Engineer: The target is a bacterial KTSC domain-containing protein: MRRKPVNSASVRSIGWQDGTLEVEFVSGDVYQYFEVSEFTYAALVRSDSIGRFINTRIKPHHDFKEV

The starting antibody Fv, numbered sequentially along each chain, is: VH: QVHLQQSGAELLRPGTSVKMSCKASGYIDDFYEIGWTKQRPGHGLEWIGDIFIEVELGNYNEKFKGKATLTADKSSSTAYMQFSSLTSEDSAIYYCARDSDGESGGTNYAYWGQGTSVTVSS VL: DIILTQDELSNPVTSGESVSISCRSSKSRLYSNVKKKFNWFLQRPGQSPQLLIYLVSNRVSGVSDRFSGSGSGTDFTLEISRVKAEDVGVYYCQQRRRDRSTFGGGTKLEIK

Computed backbone of the complex, before any changes:
């Protein structure tokens, strides 16, 4: 999946395609989160903290896998 | 504890607009969303849309695009919904609702406001 | 797109009976490898809706264990054992996917 770099202490890049959010963490770990709407992705991209948004609005609400 | 306080009842004429509010208190997470539903007398619940308060980004049921406008004031933790071009079909109770703080793995619409009654009469 | 159909209860129930409320979804394959966001609400007369069950079968903290949810595919059920006067109201199912919600038409529970 194509990802774009982001300005975050914990996240290096994020991408979204067909309901799947892909997150590359600064550790190098890559996770996919499922059933993420385009609406939620737009809110994530616009948020003032991508890392905090992921921890509060993505991780608790979406199934995931490491890739 | 999350609490949602909605604005008071409205009596309005056809063709006018109304703007109602939903103030959230108790939980301080900036990234929550407020959902809105419509309930006409003798009818069920109908989803209107959701809004992320922090970024003022709305997500609408297609039926309400152009009719409903969702806005927010992040500093007061208040969501707003405006209806335009009112008709008698818009007479309903309108509820706002919010998710839990995420502890339950995505519990949606866990907290509800008391509702705003809108009556449109000629 | 998704339509939720709830059946009516044909008669008021007797206090202490058990009742089943059904809800059918028009689409099942929207729930591939993730948990289905399917909820049940009770709206008592003159009150706001109250969330009872989330994620098909999880009771909200403080909700009586007389309530249980189940279902798979397109068919979902709310079971209420030992029905009490406080259970009177309209029960709504809700399905959410990608932040879009649909509610069922409601099922009214009355006690004779």
């Amino acid at each position: 999946m194509r990802r774009k770099p982001v300005n975050s202490a914990s996240v290096r890049s994020i991408g979204w395609q067909d309901g799947t959010l892909e997150v590359e963490f600064v550790s190098g770990d890559v996770y996919q989160y499922f059933e993420v709407s385009e609406f939620t992705y737009a809110a994530l991209v616009r948020s003032d903290s991508i890392g905090r948004f992921i921890n509060t609005r993505i991780k608790p609400h979406h199934d995931f896998k490491e890739v | 504890q999350v609490h949602l306080q909605q604005s008071g009842a409205e009596l309005l004429r056809p063709g006018t607009s109304v703007k109602m509010s939903c103030k959230a208190s108790g939980y301080i997470d900036d990234f929550y969303e407020i959902g809105w539903t419509k309930q006409r007398p003798g009818h069920g619940l109908e989803w209107i849309g959701d809004i992320f308060i922090e970024v003022e980004l709305g997500n609408y049921n297609e039926k309400f695009k152009g009719k409903a406008t969702l806005t927010a004031d992040k500093s007061s933790s208040t969501a707003y919904m405006q209806f335009s071009s009112l008709t008698s079909e818009d007479s309903a109770i309108y509820y706002c609702a919010r998710d839990s703080d995420g502890e339950s793995g995505g519990t949606n619409y866990a907290y509800w406001g008391q509702g705003t009654s809108v009556t449109v009469s000629s | 797109d998704i339509i939720l159909t709830q059946d009516e209860l044909s008669n008021p129930v007797t206090s202490g009976e058990s009742v089943s409320i059904s809800c059918r979804s028009s689409k099942s394959r929207l729930y591939s490898n993730v948990k289905k966001k399917f909820n049940w609400f009770l709206q008592r007369p003159g009150q706001s809706p109250q969330l009872l069950i989330y994620l098909v079968s999880n009771r909200v903290s403080g909700v009586s264990d007389r309530f249980s949810g189940s279902g798979s595919g397109t068919d979902f059920t709310l079971e209420i054992s030992r029905v009490k006067a406080e259970d009177v109201g309209v029960y709504y199912c809700q399905q959410r996917r990608r932040d879009r919600s649909t509610f069922g038409g409601g099922t009214k529970l009355e006690i004779k």

Analyst: All structures and binding outcomes here come from computation, not measurement.

Engineer: The first trial is VL Y31N, in CDR-L1, where the tyrosine has no steady hold on the target. How does predicted affinity change?

Analyst: Predicted affinity rises, and the replacement enters the parent sequence. Asparagine makes no lasting contact either, so the contacts don't explain the gain.

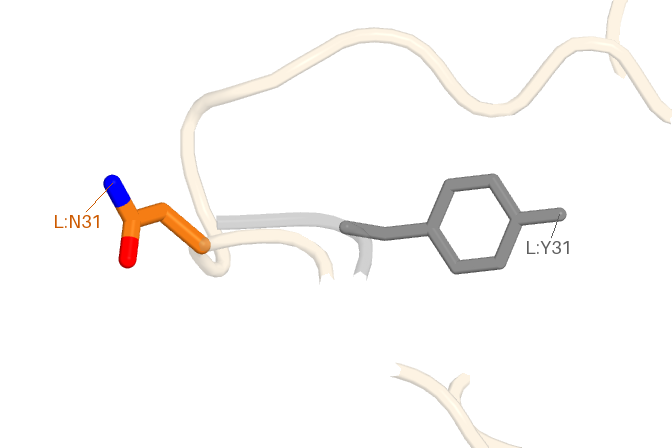
VL Y31N, with the old side chain gray, the new one orange and no target residue near enough to appear in blue. Each close-up shows one of several predicted models, with close polar atoms joined by dashes; some don't hold up in repeat predictions, and the text doesn't count them.

Engineer: VH Phe52 in CDR-H2 rests against the target's Phe39, Ala43 and Phe53. Does F52Y improve, impair or maintain binding?

Analyst: It likely maintains predicted binding, so Phe52 stays. Tyrosine keeps those contacts, reaches the target's Arg57 and hydrogen-bonds to its Thr40. The shared ring probably matters more than the hydroxyl.

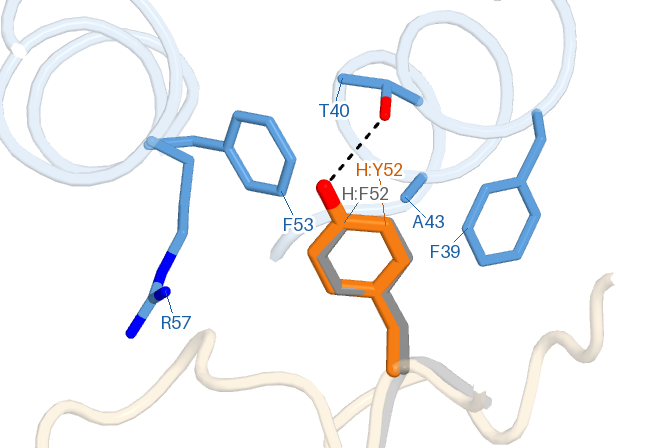
VH F52Y with target Phe39, Thr40, Ala43, Phe53 and Arg57.

Engineer: Imagine VH D50E, E54S and G58N together. Asp50 and Gly58 graze the target's Phe39, while Glu54 hydrogen-bonds to the backbone of its Asp48, despite their like charges. How would affinity compare?

Analyst: Predicted affinity is lower than the parent sequence's. VH Glu50 leans on Phe39, Asn58 only brushes it, and Ser54 loses touch. VH Phe31 and Asp99 also let go of the target's Arg57, which may contribute, but no single replacement can be blamed.

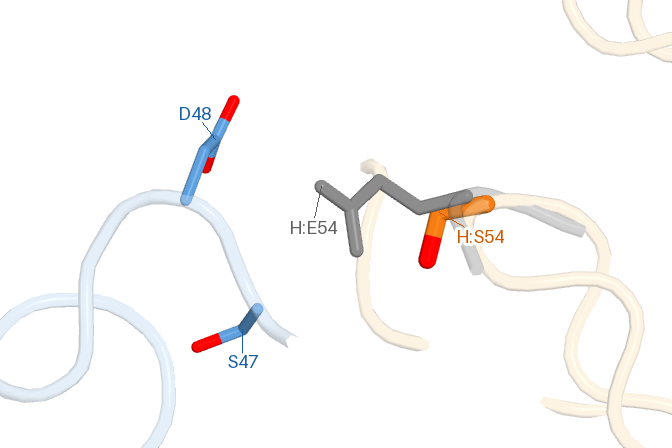
VH E54S with target Ser47 and Asp48.

Engineer: VL Asp99 in CDR-L3 hydrogen-bonds to the target's Ser37 and Thr40 and touches its Phe39. What does D99Y do?

Analyst: Predicted affinity falls sharply, and the complex cannot be modelled reliably. A bulky ring probably cannot reproduce the small carboxylate's hydrogen bonds.

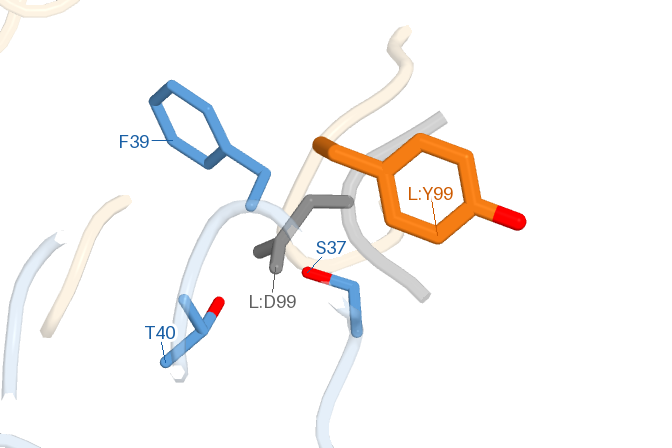
VL D99Y with target Ser37, Phe39 and Thr40.

Engineer: VL Lys35 in CDR-L1 lies against the target's Asp63, with a backbone hydrogen bond. What is the estimate for K35R?

Analyst: It likely improves predicted binding and joins the parent sequence. Arginine keeps those contacts, adding a salt bridge to Asp63 and a hydrogen bond to the target's Pro60 backbone. Its broad guanidinium group seems able to serve both partners.

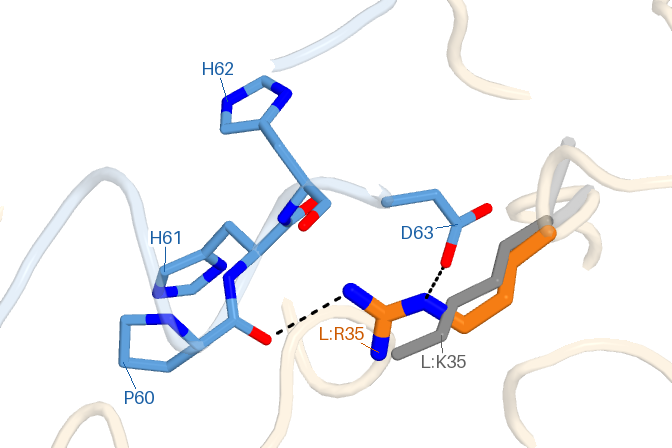
VL K35R with target Pro60, His61, His62 and Asp63.

Engineer: Consider VH F52I with VL L30F and R35N. Phe52 sits among the target's Phe39, Ala43, Phe53 and Arg57, Leu30 touches its Glu35, and Arg35 holds its Pro60 and Asp63.

Analyst: Modelled affinity is far lower. VH Ile52 retains only Phe39, and neither new VL residue engages the target. Lost packing and lost charge pairing could both contribute.

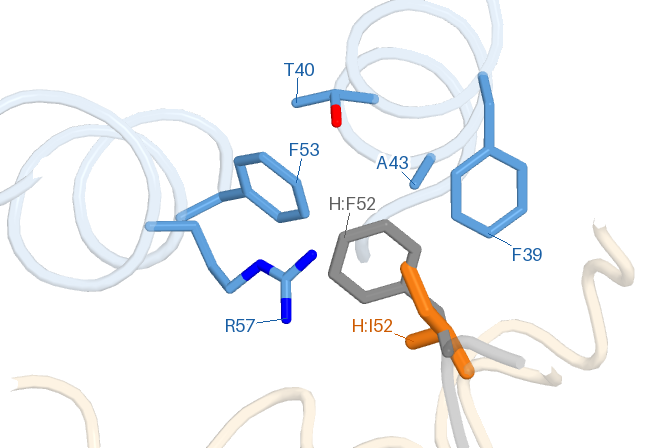
VH F52I with target Phe39, Thr40, Ala43, Phe53 and Arg57.

Engineer: VL Arg98 in CDR-L3 salt-bridges to the target's Glu35, touches Ser37 and hydrogen-bonds to the Asp18 backbone. What follows from R98Y?

Analyst: Predicted affinity holds steady, and Arg98 stays. Tyrosine lies along the target's Glu35, Val36 and Ser37, while VL Arg29 picks up a salt bridge to Glu35. Together these may offset the lost bonds.

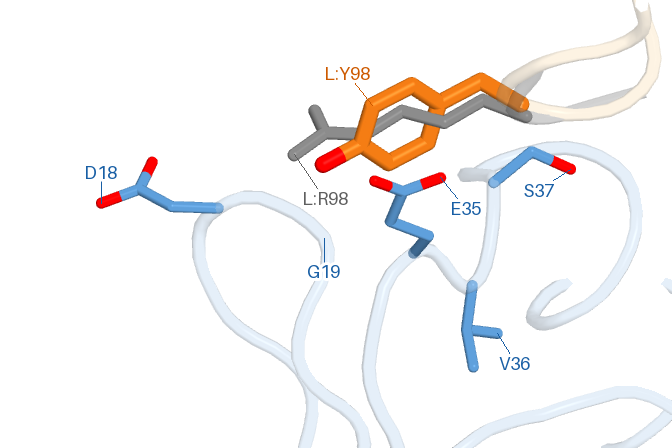
VL R98Y with target Asp18, Glu35, Val36 and Ser37.

Engineer: VH Asp99 in CDR-H3 forms a salt bridge with the target's Arg57. How does D99W fare?

Analyst: It likely improves predicted binding and is carried forward. Tryptophan rests against the target's Arg57 and His61, and VL Asp99 now pairs with Arg57. The broad ring may add packing while the other chain supplies the charge.

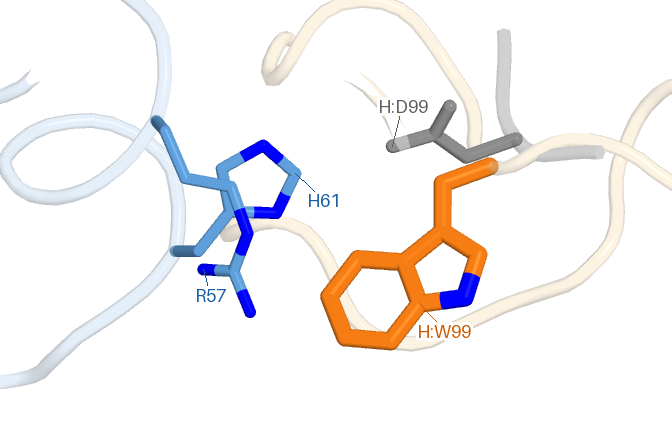
VH D99W with target Arg57 and His61.

Engineer: VH Phe52 now touches the target's Phe39, Thr40, Ala43, Phe53 and Arg57. How would a version with F52W compare?

Analyst: Its predicted affinity is much lower. Tryptophan keeps those contacts except Thr40, and the bridge from VL Asp99 to Arg57 disappears. The larger ring may fit poorly among these particular neighbours.

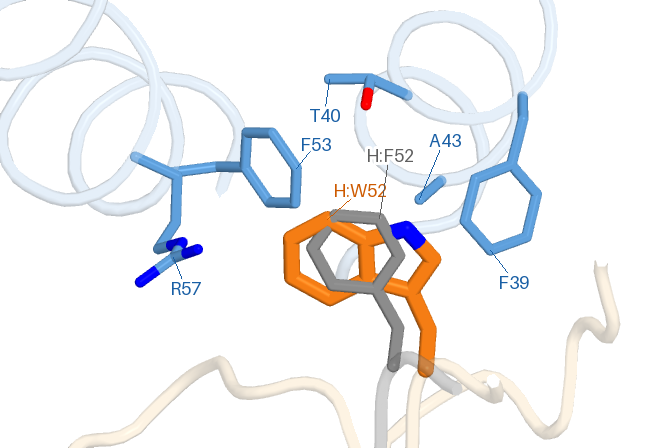
VH F52W with target Phe39, Thr40, Ala43, Phe53 and Arg57.

Engineer: Take VH F31I, F52W and W99D together. Phe31 in CDR-H1 touches the target's Ser47, Arg52 and Phe53, Phe52 has the same partners as before, and Trp99 covers Arg57 and His61.

Analyst: Predicted affinity is about unchanged, so the parent sequence stands. VH Ile31 keeps Arg52 and Phe53 and gains a backbone hydrogen bond to Arg57, Trp52 again misses Thr40, and Asp99 only skims Arg57. The cost of Trp52 evidently depends on context, perhaps easing with smaller side chains at VH 31 and 99.

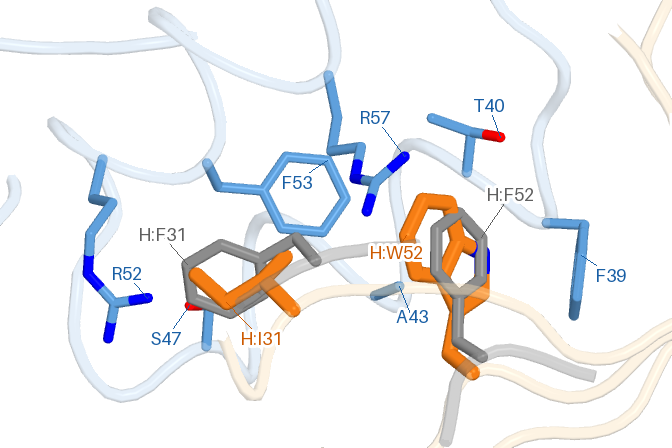
VH F52W and F31I with target Phe39, Ala43, Arg52, Phe53 and Arg57.

Engineer: What about VH F52Y with VL R35Y and R97K? Phe52 occupies the patch around the target's Phe39, while Arg35 and Arg97 salt-bridge to its Asp63 and Glu35, respectively.

Analyst: They likely impair binding severely, and no dependable complex is predicted. F52Y alone is neutral in an earlier parent sequence, so suspicion falls on the VL replacements, though this trial cannot separate them.

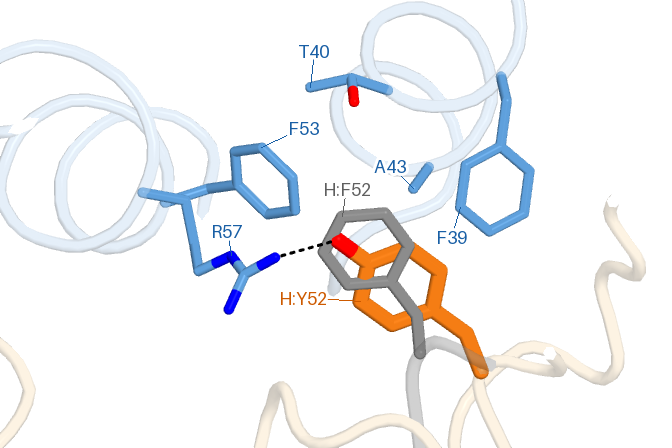
VH F52Y with target Phe39, Thr40, Ala43, Phe53 and Arg57.

Engineer: VH Val55 in CDR-H2 nestles against the target's Ala43 and Arg46. How would V55L compare?

Analyst: Expected affinity is lower. Leucine keeps only Ala43, and VH Phe52 loses the target's Thr40. Compact valine probably fits this helix surface better.

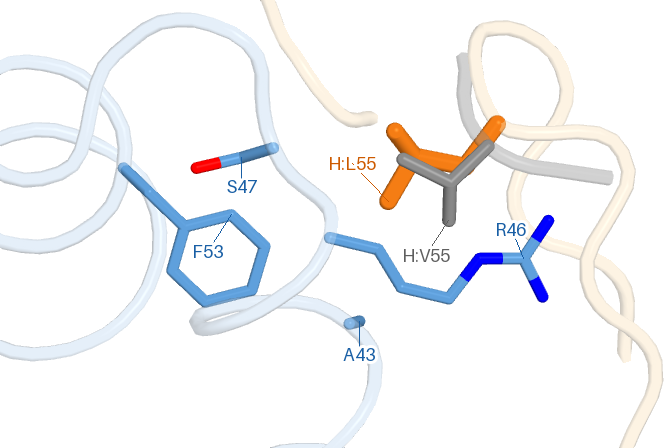
VH V55L with target Ala43, Arg46, Ser47 and Phe53.

Engineer: VH Gly58, in the same loop, just grazes the target's Phe39. What is the effect of G58I?

Analyst: Predicted affinity drops steeply, with no trustworthy bound arrangement. The loop may need glycine's backbone freedom or lack room for a side chain.

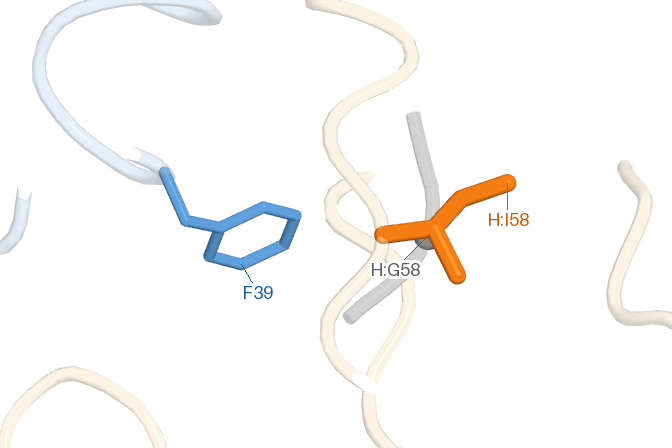
VH G58I laid onto the earlier pose, with target Phe39.

Engineer: Next are VH G106A with VL N33K and R35G. Gly106 makes a backbone hydrogen bond to the target's His61, Asn33 brushes its Phe34 and Asp63, and Arg35 pairs with Asp63.

Analyst: They likely impair predicted binding greatly. VL Lys33 reaches the target's His61 and His62, but VH Ala106 and VL Gly35 make no steady contact. The lost bonds probably outweigh the new packing, though the blame cannot be divided.

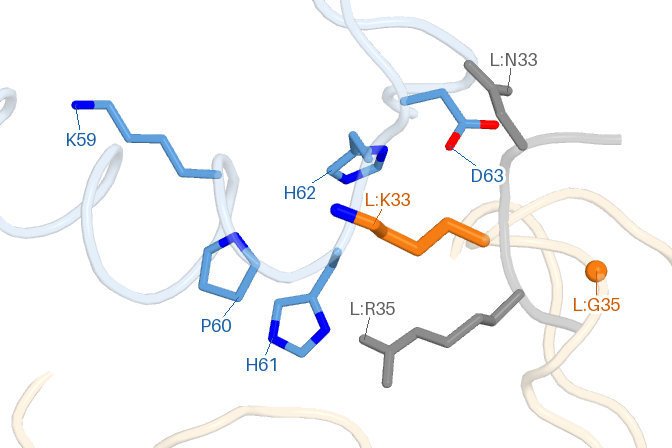
VL N33K and R35G with target Pro60, His61, His62 and Asp63.

Engineer: Suppose only VL R35Y changes, at the arginine that holds the target's Asp63.

Analyst: Predicted affinity is far below the parent sequence's. Tyrosine finds no stable partner, and nearby VL Leu30 and Val34 lose contacts too. A positive side chain seems to anchor this loop, which could also explain the earlier combination containing R35Y.

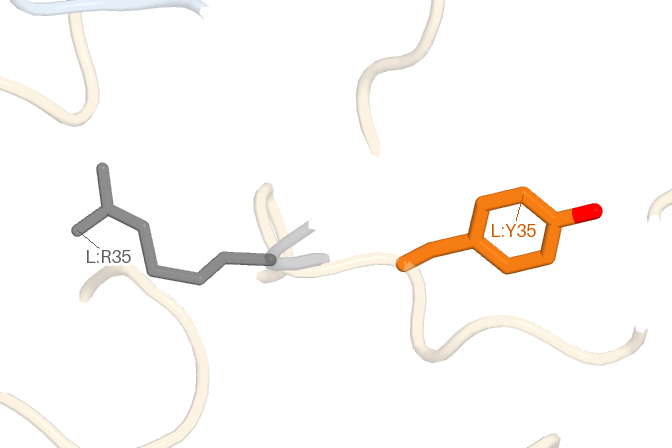
VL R35Y, with no target residue close enough to be drawn.

Engineer: What does VH F52V do, replacing the ring that spans the target's Phe39, Thr40, Ala43, Phe53 and Arg57?

Analyst: Predicted affinity falls a long way. Valine, like isoleucine, reaches only Phe39. Hydrophobicity apparently isn't enough without a ring's reach.

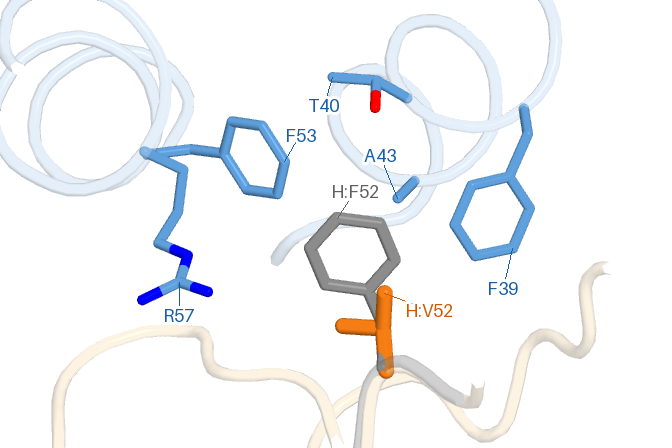
VH F52V with target Phe39, Thr40, Ala43, Phe53 and Arg57.

Engineer: VL Arg98 lies against the target's Glu35 and Ser37 and salt-bridges to Glu35. What is the estimate for R98T?

Analyst: It likely impairs predicted binding heavily. Threonine scarcely reaches Ser37, and VL Arg97 loses Glu35 too. Since tyrosine is tolerated, size may matter here more than charge.

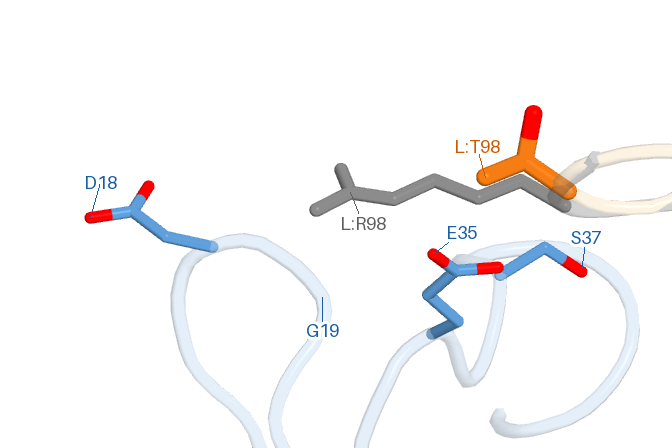
VL R98T with target Asp18, Gly19, Glu35 and Ser37.

Engineer: Imagine VH F31I, N59L and W99D. Phe31 touches the target's Ser47, Arg52 and Phe53, Asn59 its Phe39, and Trp99 its Arg57 and His61.

Analyst: Predicted affinity is higher, and all three replacements are kept. VH Ile31 contacts Arg52, Phe53 and Arg57, Leu59 meets Phe39, and Asp99 touches His61. Leucine plausibly suits that aromatic ring better than asparagine does, but no replacement earns individual credit.

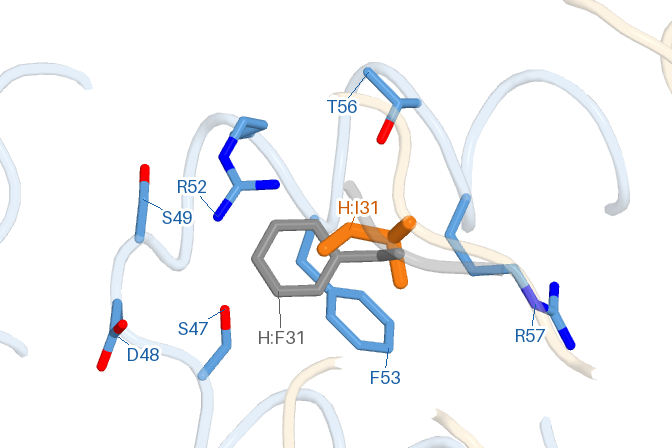
VH F31I with target Ser47, Arg52, Phe53 and Arg57.

Engineer: Which design is best overall?

Analyst: This last one, with a confidently modelled interface and far better predicted binding than the start. It carries VH F31I and N59L and VL Y31N and K35R, with VH 99 back to aspartate.

Its sequence is: VH: QVHLQQSGAELLRPGTSVKMSCKASGYIDDIYEIGWTKQRPGHGLEWIGDIFIEVELGLYNEKFKGKATLTADKSSSTAYMQFSSLTSEDSAIYYCARDSDGESGGTNYAYWGQGTSVTVSS VL: DIILTQDELSNPVTSGESVSISCRSSKSRLNSNVRKKFNWFLQRPGQSPQLLIYLVSNRVSGVSDRFSGSGSGTDFTLEISRVKAEDVGVYYCQQRRRDRSTFGGGTKLEIK

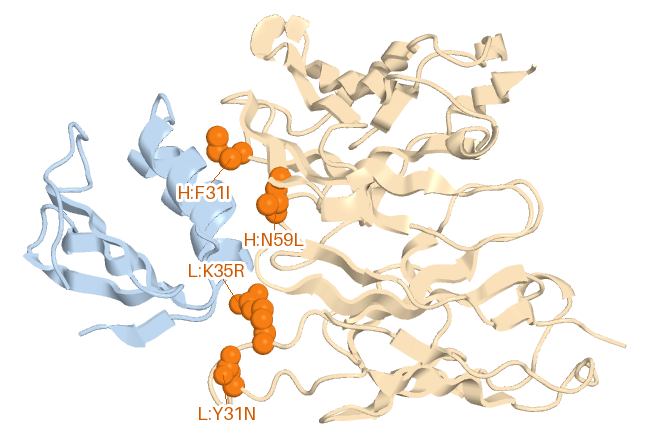
The final complex, with the target pale blue, the binder pale orange and side chains that differ from the start as orange spheres.

Engineer: What does this target want from a binder?

Analyst: The predictions favor nonpolar cover for its helical patch around Phe39, Ala43 and Phe53: phenylalanine or tyrosine at VH 52, valine at VH 55, and, in the best design, VH Ile31, Leu57 and Leu59. Around that patch they favor polar partners: VL Arg35 for the target's Asp63, VL Arg97 and a large side chain at VL 98 for its Glu35, and VL Asp99 for its Ser37, Thr40 and Arg57. VH Glu33 also pairs with Arg57, while VH 99 accepts aspartate or tryptophan, depending on context.

They disfavor small branched residues at VH 52, leucine at VH 55, bulk at VH 58 or VL 99, threonine at VL 98, and losing the positive charge at VL 35. Tryptophan at VH 52 is tolerated only alongside other replacements.